# Mutations in a minibinder against ferrous iron transport protein A

The target was ferrous iron transport protein A from a Cloacimonadota bacterium, possibly a single domain of it. Its binding site comprised exposed strands, adjoining loops and neighbouring helices. The binder had 89 residues. All structures and binding effects described here were computed, and none was measured.

Target sequence: MRNKPLNKGHQHNDNQHHHGQKTIHDLRNGESSEIKDILGGRQFINKAESLGIRKGVKITKVSSQMMHGPVTIKVGQTQIALGHRMANKIIVK

Starting binder: DDYDFLKENYKNYPIFPSEDDKIILLLVKIDEKTGEPIIKYPYIYSLKKGEFLGAYYDKKEGKIKDLEGDDEYEVEIKGNNIKVKKVKQ

A model of the two together, with the target as the first chain:
């Protein structure tokens, strides 16, 4: 099916933009991506930014644990564990 | 309960209960080259929330830090003994 011109606007990632957001969970172990957005409360965002987790920054998924376990990412030289809920709040390209 | 869940599903991670509502899961490996301990993949589990929180290990300070609050946990390694103690504010 060919994309419509008026279409969803974000054809490259259109089905992810408004409800099916691509998060850290969607990365494979060892895969890197750029942070598109960080959802969450002010305290989390402030701390994340202090560690280099901010829009436009490249991160690498190091590991994830099954059954809603933590996801570990690498930002620069720092490895950071994120809870399942928190990892859902970091949107990637 | 939460302890049973953690023991069953995170068998490779020693569990360190904290003075508060947190449980620290910490994997320590011995550097074969230097013989010194290396902290791998610290996790903080919140009994209050029933979920894992954001966490990282600050090597300079020797602490596990909570990304969702101000709590910090000092890690002391003496030989084969590992102690985790909450840092008081």
């Amino acid at each position: 099916m060919r994309n419509k011109p008026l279409n969803k606007g974000h054809q490259h990632n259109d089905n992810q933009h408004h409800h099916g957001q691509k998060t850290i969970h969607d990365l494979r172990n060892g895969e890197s991506s750029e942070i598109k957005d960080i959802l969450g409360g002010r305290q989390f965002i402030n701390k994340a930014e202090s560690l280099g987790i901010r829009k436009g920054v490249k991160i690498t998924k190091v590991s994830s644990q099954m059954m809603h376990g933590p996801v570990t990412i690498k930002v620069g030289q720092t490895q950071i564990a994120l809870g399942h809920r928190m990892a859902n709040k970091i949107i990637v390209k | 309960d939460d302890y049973d869940f953690l023991k069953e599903n995170y068998k490779n991670y020693p569990i360190f209960p904290s003075e508060d509502d947190k449980i620290i899961l910490l994997l320590v490996k011995i550097d074969e080259k230097t013989g010194e301990p290396i902290i791998k993949y610290p996790y903080i589990y919140s009994l209050k929330k029933g979920e894992f929180l954001g966490a990282y290990y600050d090597k300079k300070e020797g602490k596990i830090k909570d990304l969702e609050g101000d709590d910090e946990y000092e890690v002391e390694i003496k030989g084969n003994n590992i102690k985790v103690k909450k840092v008081k504010q």

In the starting model, binder A55 and L53 formed backbone hydrogen bonds with target A81 and G83. Binder aromatic residues lay around target Q65 and P70, and acidic residues paired with target K47 and R85. Each trial mutated the best design so far, called the reference, and was compared with it.

## Trial 1

L67→A with G69→S, both in a binder loop, weakened predicted binding. L67 had rested against target L51 and I80, and the G69 backbone had hydrogen-bonded to target K47. The variant could not be placed reliably on the target. Alanine offers less hydrophobic surface than leucine, a possible cause, but the mutations were not separated. The starting design remained the reference.

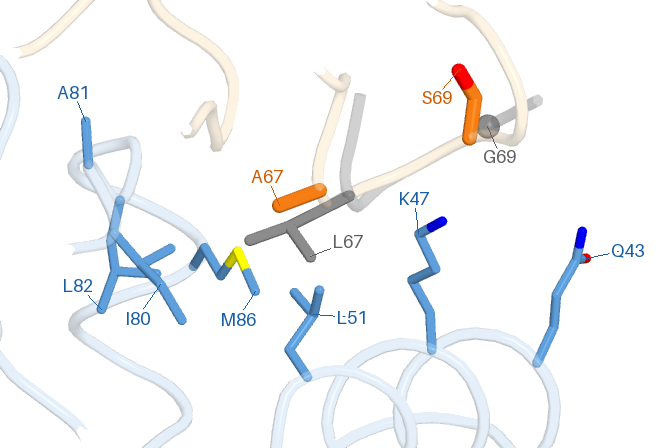
L67→A and G69→S near target K47, L51 and I80, with old side chains gray, new ones orange and target residues blue. Here and below, any dashes link polar atoms that lie close in one sampled model; the text goes by what most predictions agree on, which may be fewer bonds.

## Trial 2

Introducing G54→L and G69→E into the binder decreased its predicted affinity. Loop residue G54 had grazed target A81, L82 and G83, while G69 had bonded to target K47. Again, no dependable binding geometry emerged. Leucine may have crowded the backbone pairing beside position 54, although the glutamate could also have been responsible. Neither was kept.

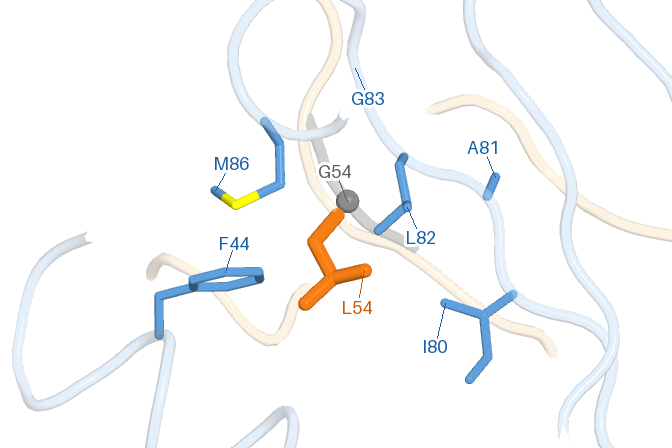
G54→L near target A81, L82 and G83, with the variant overlaid on the earlier design's pose.

## Trial 3

For P42→A with G69→S, predicted binding was much higher. Binder position 42, in strand 3, only brushed target A81 before and after, and S69 preserved the backbone bond to target K47. Binder Y56 shifted its packing from target I80 to T78, and Y41 lost target V62. Replacing proline restores a backbone NH and may have regularized the strand, but neither mutation was tested alone. This variant became the reference.

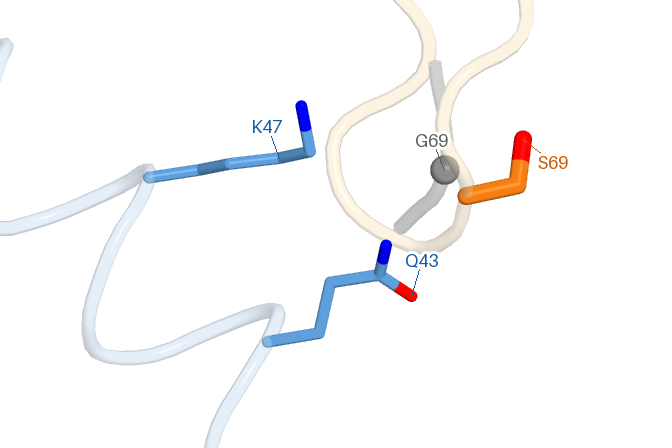
G69→S beside target Q43 and K47.

## Trial 4

After D1→S and L47→K, the binder showed a predicted gain in affinity. Neither loop position made lasting contact with the target, before or after. Elsewhere, binder Y43 gained a hydrogen bond to target T72, and Y56 regained target I80. Any effect was presumably indirect, perhaps through the binder's less negative charge. Both mutations were carried forward.

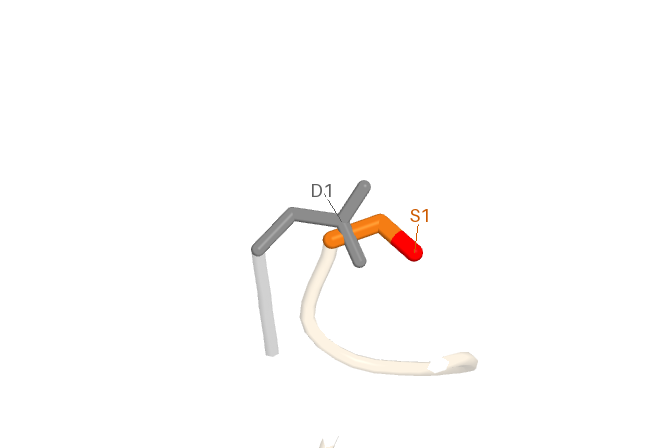
D1→S, with no target residue close enough to draw.

## Trial 5

Relative to the reference, E68→D gave a poorer predicted binder. The loop glutamate had lightly touched target Q43, R85 and M86; aspartate touched F44 in place of R85, and binder Y56 lost target I80. The shorter side chain may have held its charge too far from the arginine. E68 was retained.

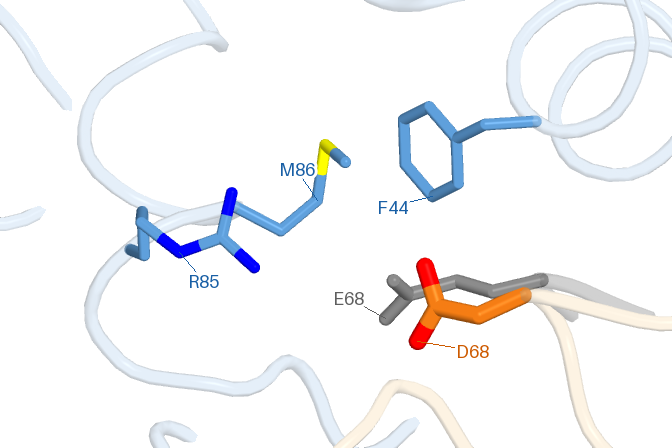
E68→D near target F44, R85 and M86.

## Trial 6

The binder mutations Y13→F and E68→A were predicted to weaken binding. Without its hydroxyl, loop residue 13 merely leaned against target Q65 instead of hydrogen-bonding to it, and A68 no longer reached target R85. Binder Y41 gained a hydrogen bond to target S63, while Y43 lost its bond to T72. Either lost polar group could have mattered, and both mutations were discarded.

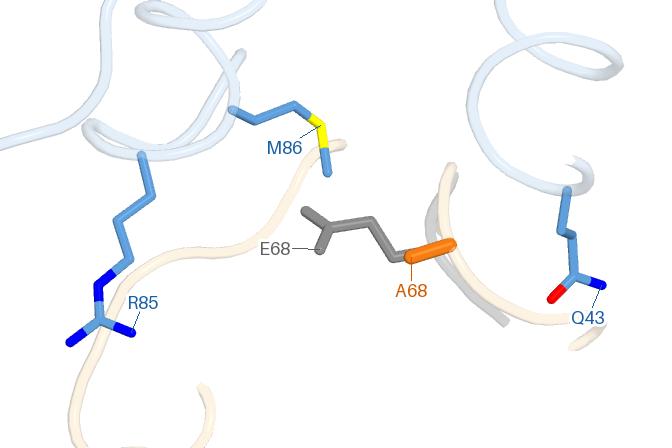
E68→A near target Q43, R85 and M86.

## Trial 7

Y10→Q with D66→P greatly weakened predicted binding. The binder's loop tyrosine had covered target Q65 and P70, whereas glutamine held no stable contact. In strand 6, P66 turned a slight contact with target K47 into a backbone hydrogen bond, but the bond between binder L53 and target G83 disappeared. New packing by binder F5, Y41 and E68 apparently did not compensate. The loss could not be assigned to either mutation, and the pair was dropped.

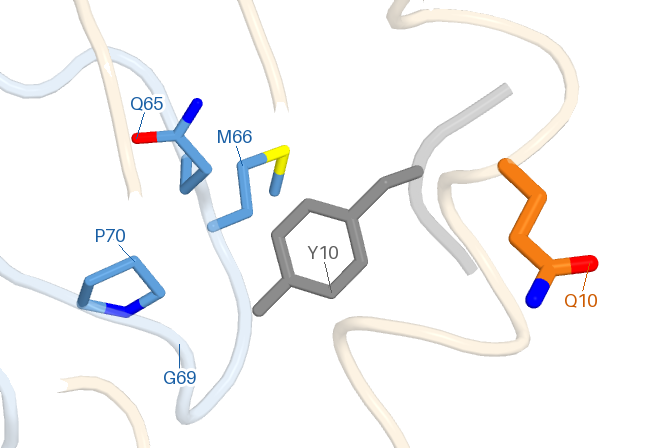
Y10→Q near target Q65, M66, G69 and P70.

## Trial 8

Introducing L67→F sharply decreased the binder's predicted affinity. Leucine had nestled against target F44 and I80; phenylalanine instead met K47, A48, L51, L82 and M86. Despite this broader contact, binder L53 and D70 lost their hydrogen bonds to target G83 and Q43, and Y56 lost target T78. The larger ring probably displaced neighbouring parts of the interface. L67 stayed.

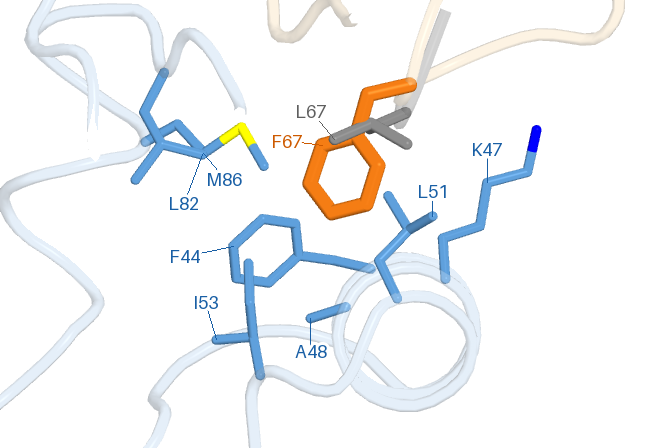
L67→F among target F44, K47, A48, L51, L82 and M86.

## Trial 9

For Y43→V with E68→V, predicted binding was far lower. Binder Y43, in strand 3, had hydrogen-bonded to target Q65 and T72 and packed against Q65, P70 and A81. Valine, short and without a hydroxyl, kept only P70. V68 lay against target F44 and M86, and binder L53 lost its bond to target G83. Removing the tyrosine was a plausible but unisolated cause. Neither mutation was adopted.

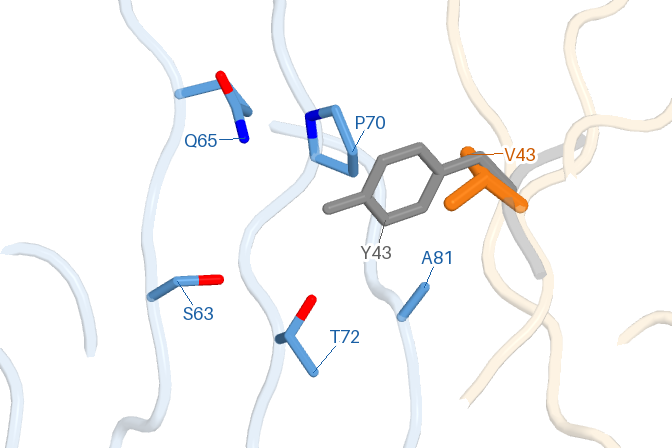
Y43→V near target Q65, P70, T72 and A81.

## Trial 10

After Y41→E and A55→E, the binder showed a predicted loss in affinity. In strand 3, E41 replaced aromatic packing on target T72 with glancing contacts. In strand 5, E55 kept the backbone bond to target A81 and added packing there. Binder K40 gained a backbone bond to target Q79, but Y43 lost its bond to T72. This uncharged patch may have suited the added carboxylates poorly. The reference was unchanged.

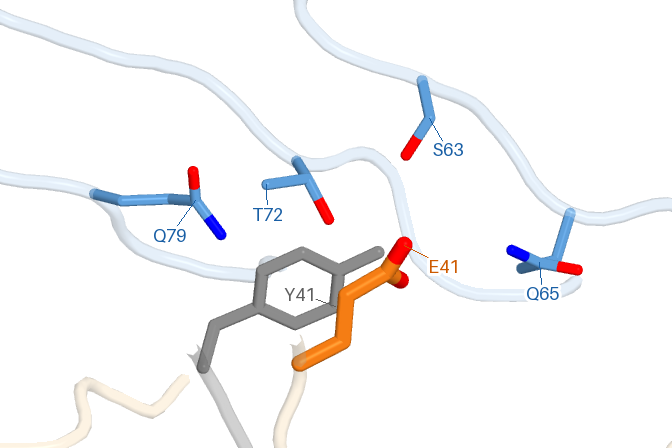
Y41→E near target S63, Q65, T72 and Q79.

## Trial 11

Relative to the reference, Y10→T gave a much poorer predicted binder. Threonine lost the tyrosine's packing on target Q65 and P70. Binder Y43 also lost Q65, and F52 lost target G69, although F5 and E51 gained packing on target M66 and R85. Like the glutamine in trial 7, this result suggested that the ring at position 10 supported the surrounding aromatic cluster. Y10 was retained.

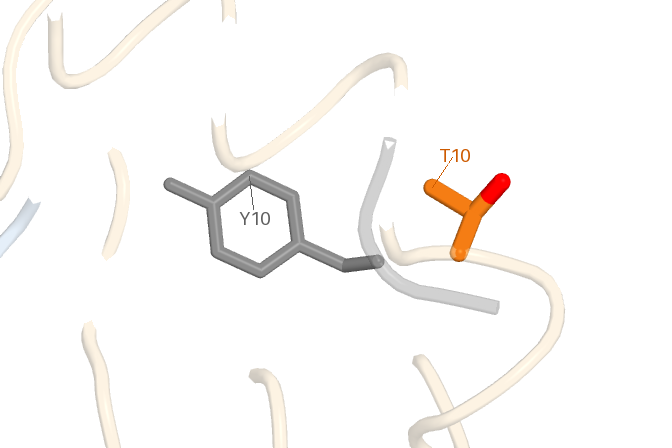
Y10→T, with the old binder overlaid on the new pose and no target residue close enough to draw.

## Trial 12

The mutation E51→F, in binder strand 4, was predicted to weaken binding greatly. A salt bridge with target R85 gave way to simple packing against it, with no changes elsewhere. An aromatic ring can stack on arginine, but here charge pairing appeared more valuable. The glutamate stayed.

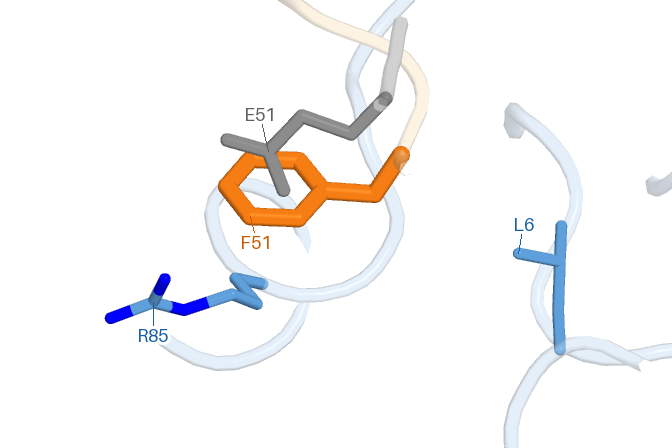
E51→F near target L6 and R85.

## Trial 13

A42→G in binder strand 3 markedly weakened predicted binding. Both residues only skimmed target A81, so direct contact did not explain the result. Binder Y43 lost its hydrogen bond to target Q65, and Y56 lost target T78. Flexible glycine, like the original proline, may have supported the strand less well than alanine, which was kept.

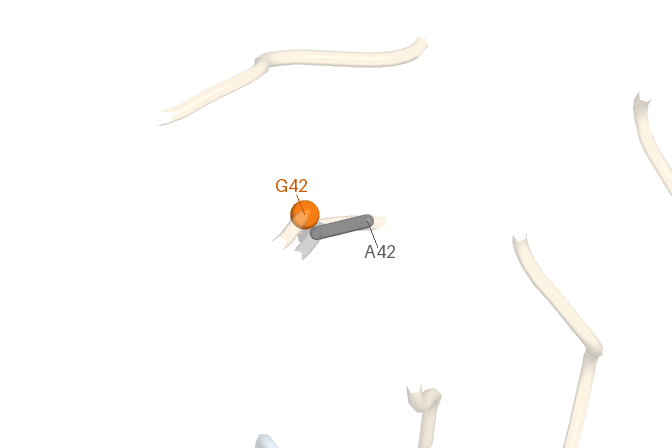
A42→G, with no target residue close enough to draw.

## Trial 14

Introducing E68→Y into the binder greatly decreased its predicted affinity. Tyrosine exchanged light contacts with target Q43, R85 and M86 for packing on F44 and M86. Binder Y43 lost its bond to target T72, and Y56 lost target T78. Every replacement tried here lacked contact with R85, suggesting that glutamate's length and charge together mattered. The mutation was discarded.

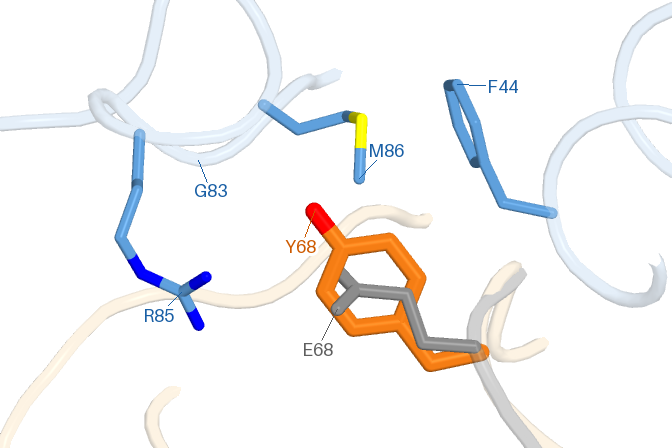
E68→Y near target F44, G83, R85 and M86.

## Trial 15

For P14→E, in binder strand 1, predicted binding was higher. Neither residue made persistent target contact. Binder Y10 and Y41 gained packing on target M66 and Q79, and K40 gained a backbone bond to Q79. Meanwhile, binder Y43, F52 and L53 lost interactions with target T72, G69 and G83, respectively. These mixed changes offered no clear explanation, though removing proline may have relaxed the strand. This variant became the reference.

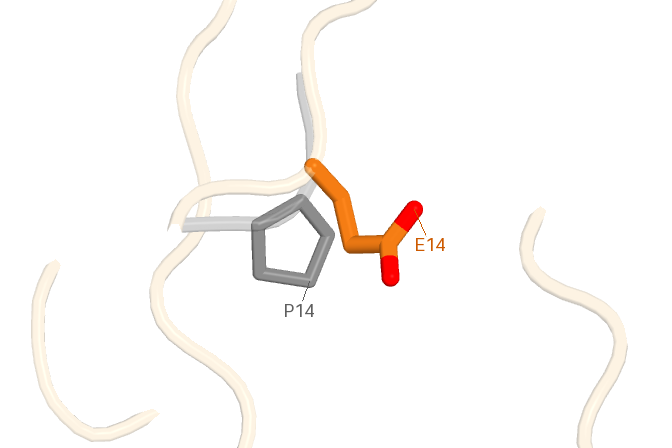
P14→E, with no target residue close enough to draw.

## Trial 16

After S69→P, the binder showed a predicted loss in affinity. The backbone bond to target K47 vanished, perhaps because proline constrained the loop. Binder N9 and Y10 lost target M66, and Y10 also lost P70, while F52 and L67 gained packing on target G69 and L51. S69 was retained.

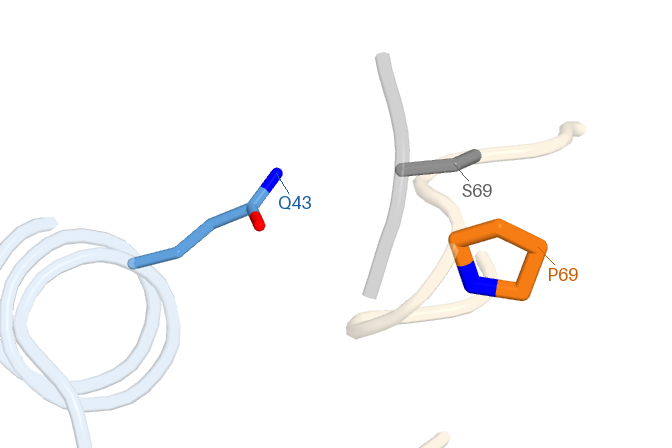
S69→P near target Q43.

## Trial 17

Relative to the reference, Y56→A gave a far poorer predicted binder. The strand 5 tyrosine had spanned target L51, T78 and I80, whereas alanine scarcely reached L51 and I80. Binder L67 moved from target F44 and I80 to L51, and N9 lost target M66. The ring probably both covered this largely hydrophobic patch and positioned the leucine. Y56 stayed.

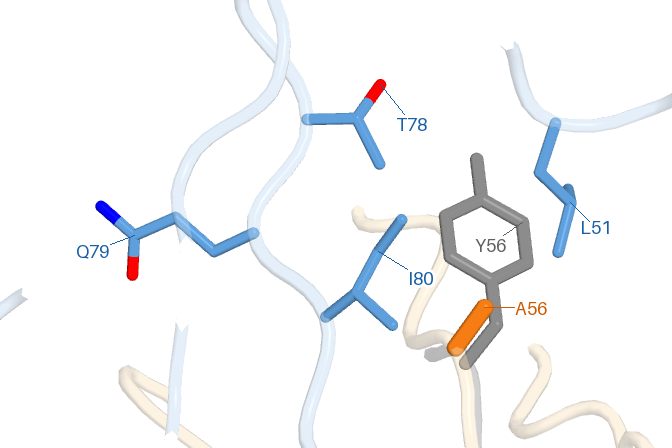
Y56→A near target L51, T78, Q79 and I80.

## Final design and target preferences

The best design came from trial 15 and carried D1→S, P14→E, P42→A, L47→K and G69→S. It was predicted to bind far better than the start, with a confidently modelled interface.

Final binder: SDYDFLKENYKNYEIFPSEDDKIILLLVKIDEKTGEPIIKYAYIYSKKKGEFLGAYYDKKEGKIKDLESDDEYEVEIKGNNIKVKKVKQ

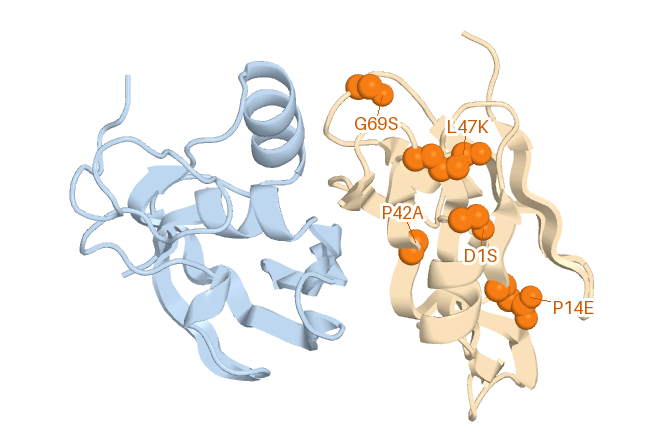
The final complex, with the target pale blue, the binder pale orange and side chains that differ from the start as orange spheres.

The predictions favored a binder strand paired with target A81 through A55, flanked by hydrophobic packing. Binder Y10 supplied a ring over target Q65, M66 and P70, and Y56 another over L51, T78 and I80. Leucine suited position 67, against target F44 and I80. Binder Y13 and Y43 hydrogen-bonded to target Q65, and Y41 covered V62, T72 and Q79, although these tyrosines were only tested in paired mutations.

The predictions also favored glutamate at binder positions 51, opposite target R85, and 68, beside M86. Target K47 was held by the binder's S69 backbone and the untested D70. Among positions with little or no target contact, alanine was preferred to glycine at 42 and glutamate to proline at 14. The models argued against shrinking Y10 or Y56, placing proline at 69, or putting aromatic rings at 51, 67 or 68, even where those added packing.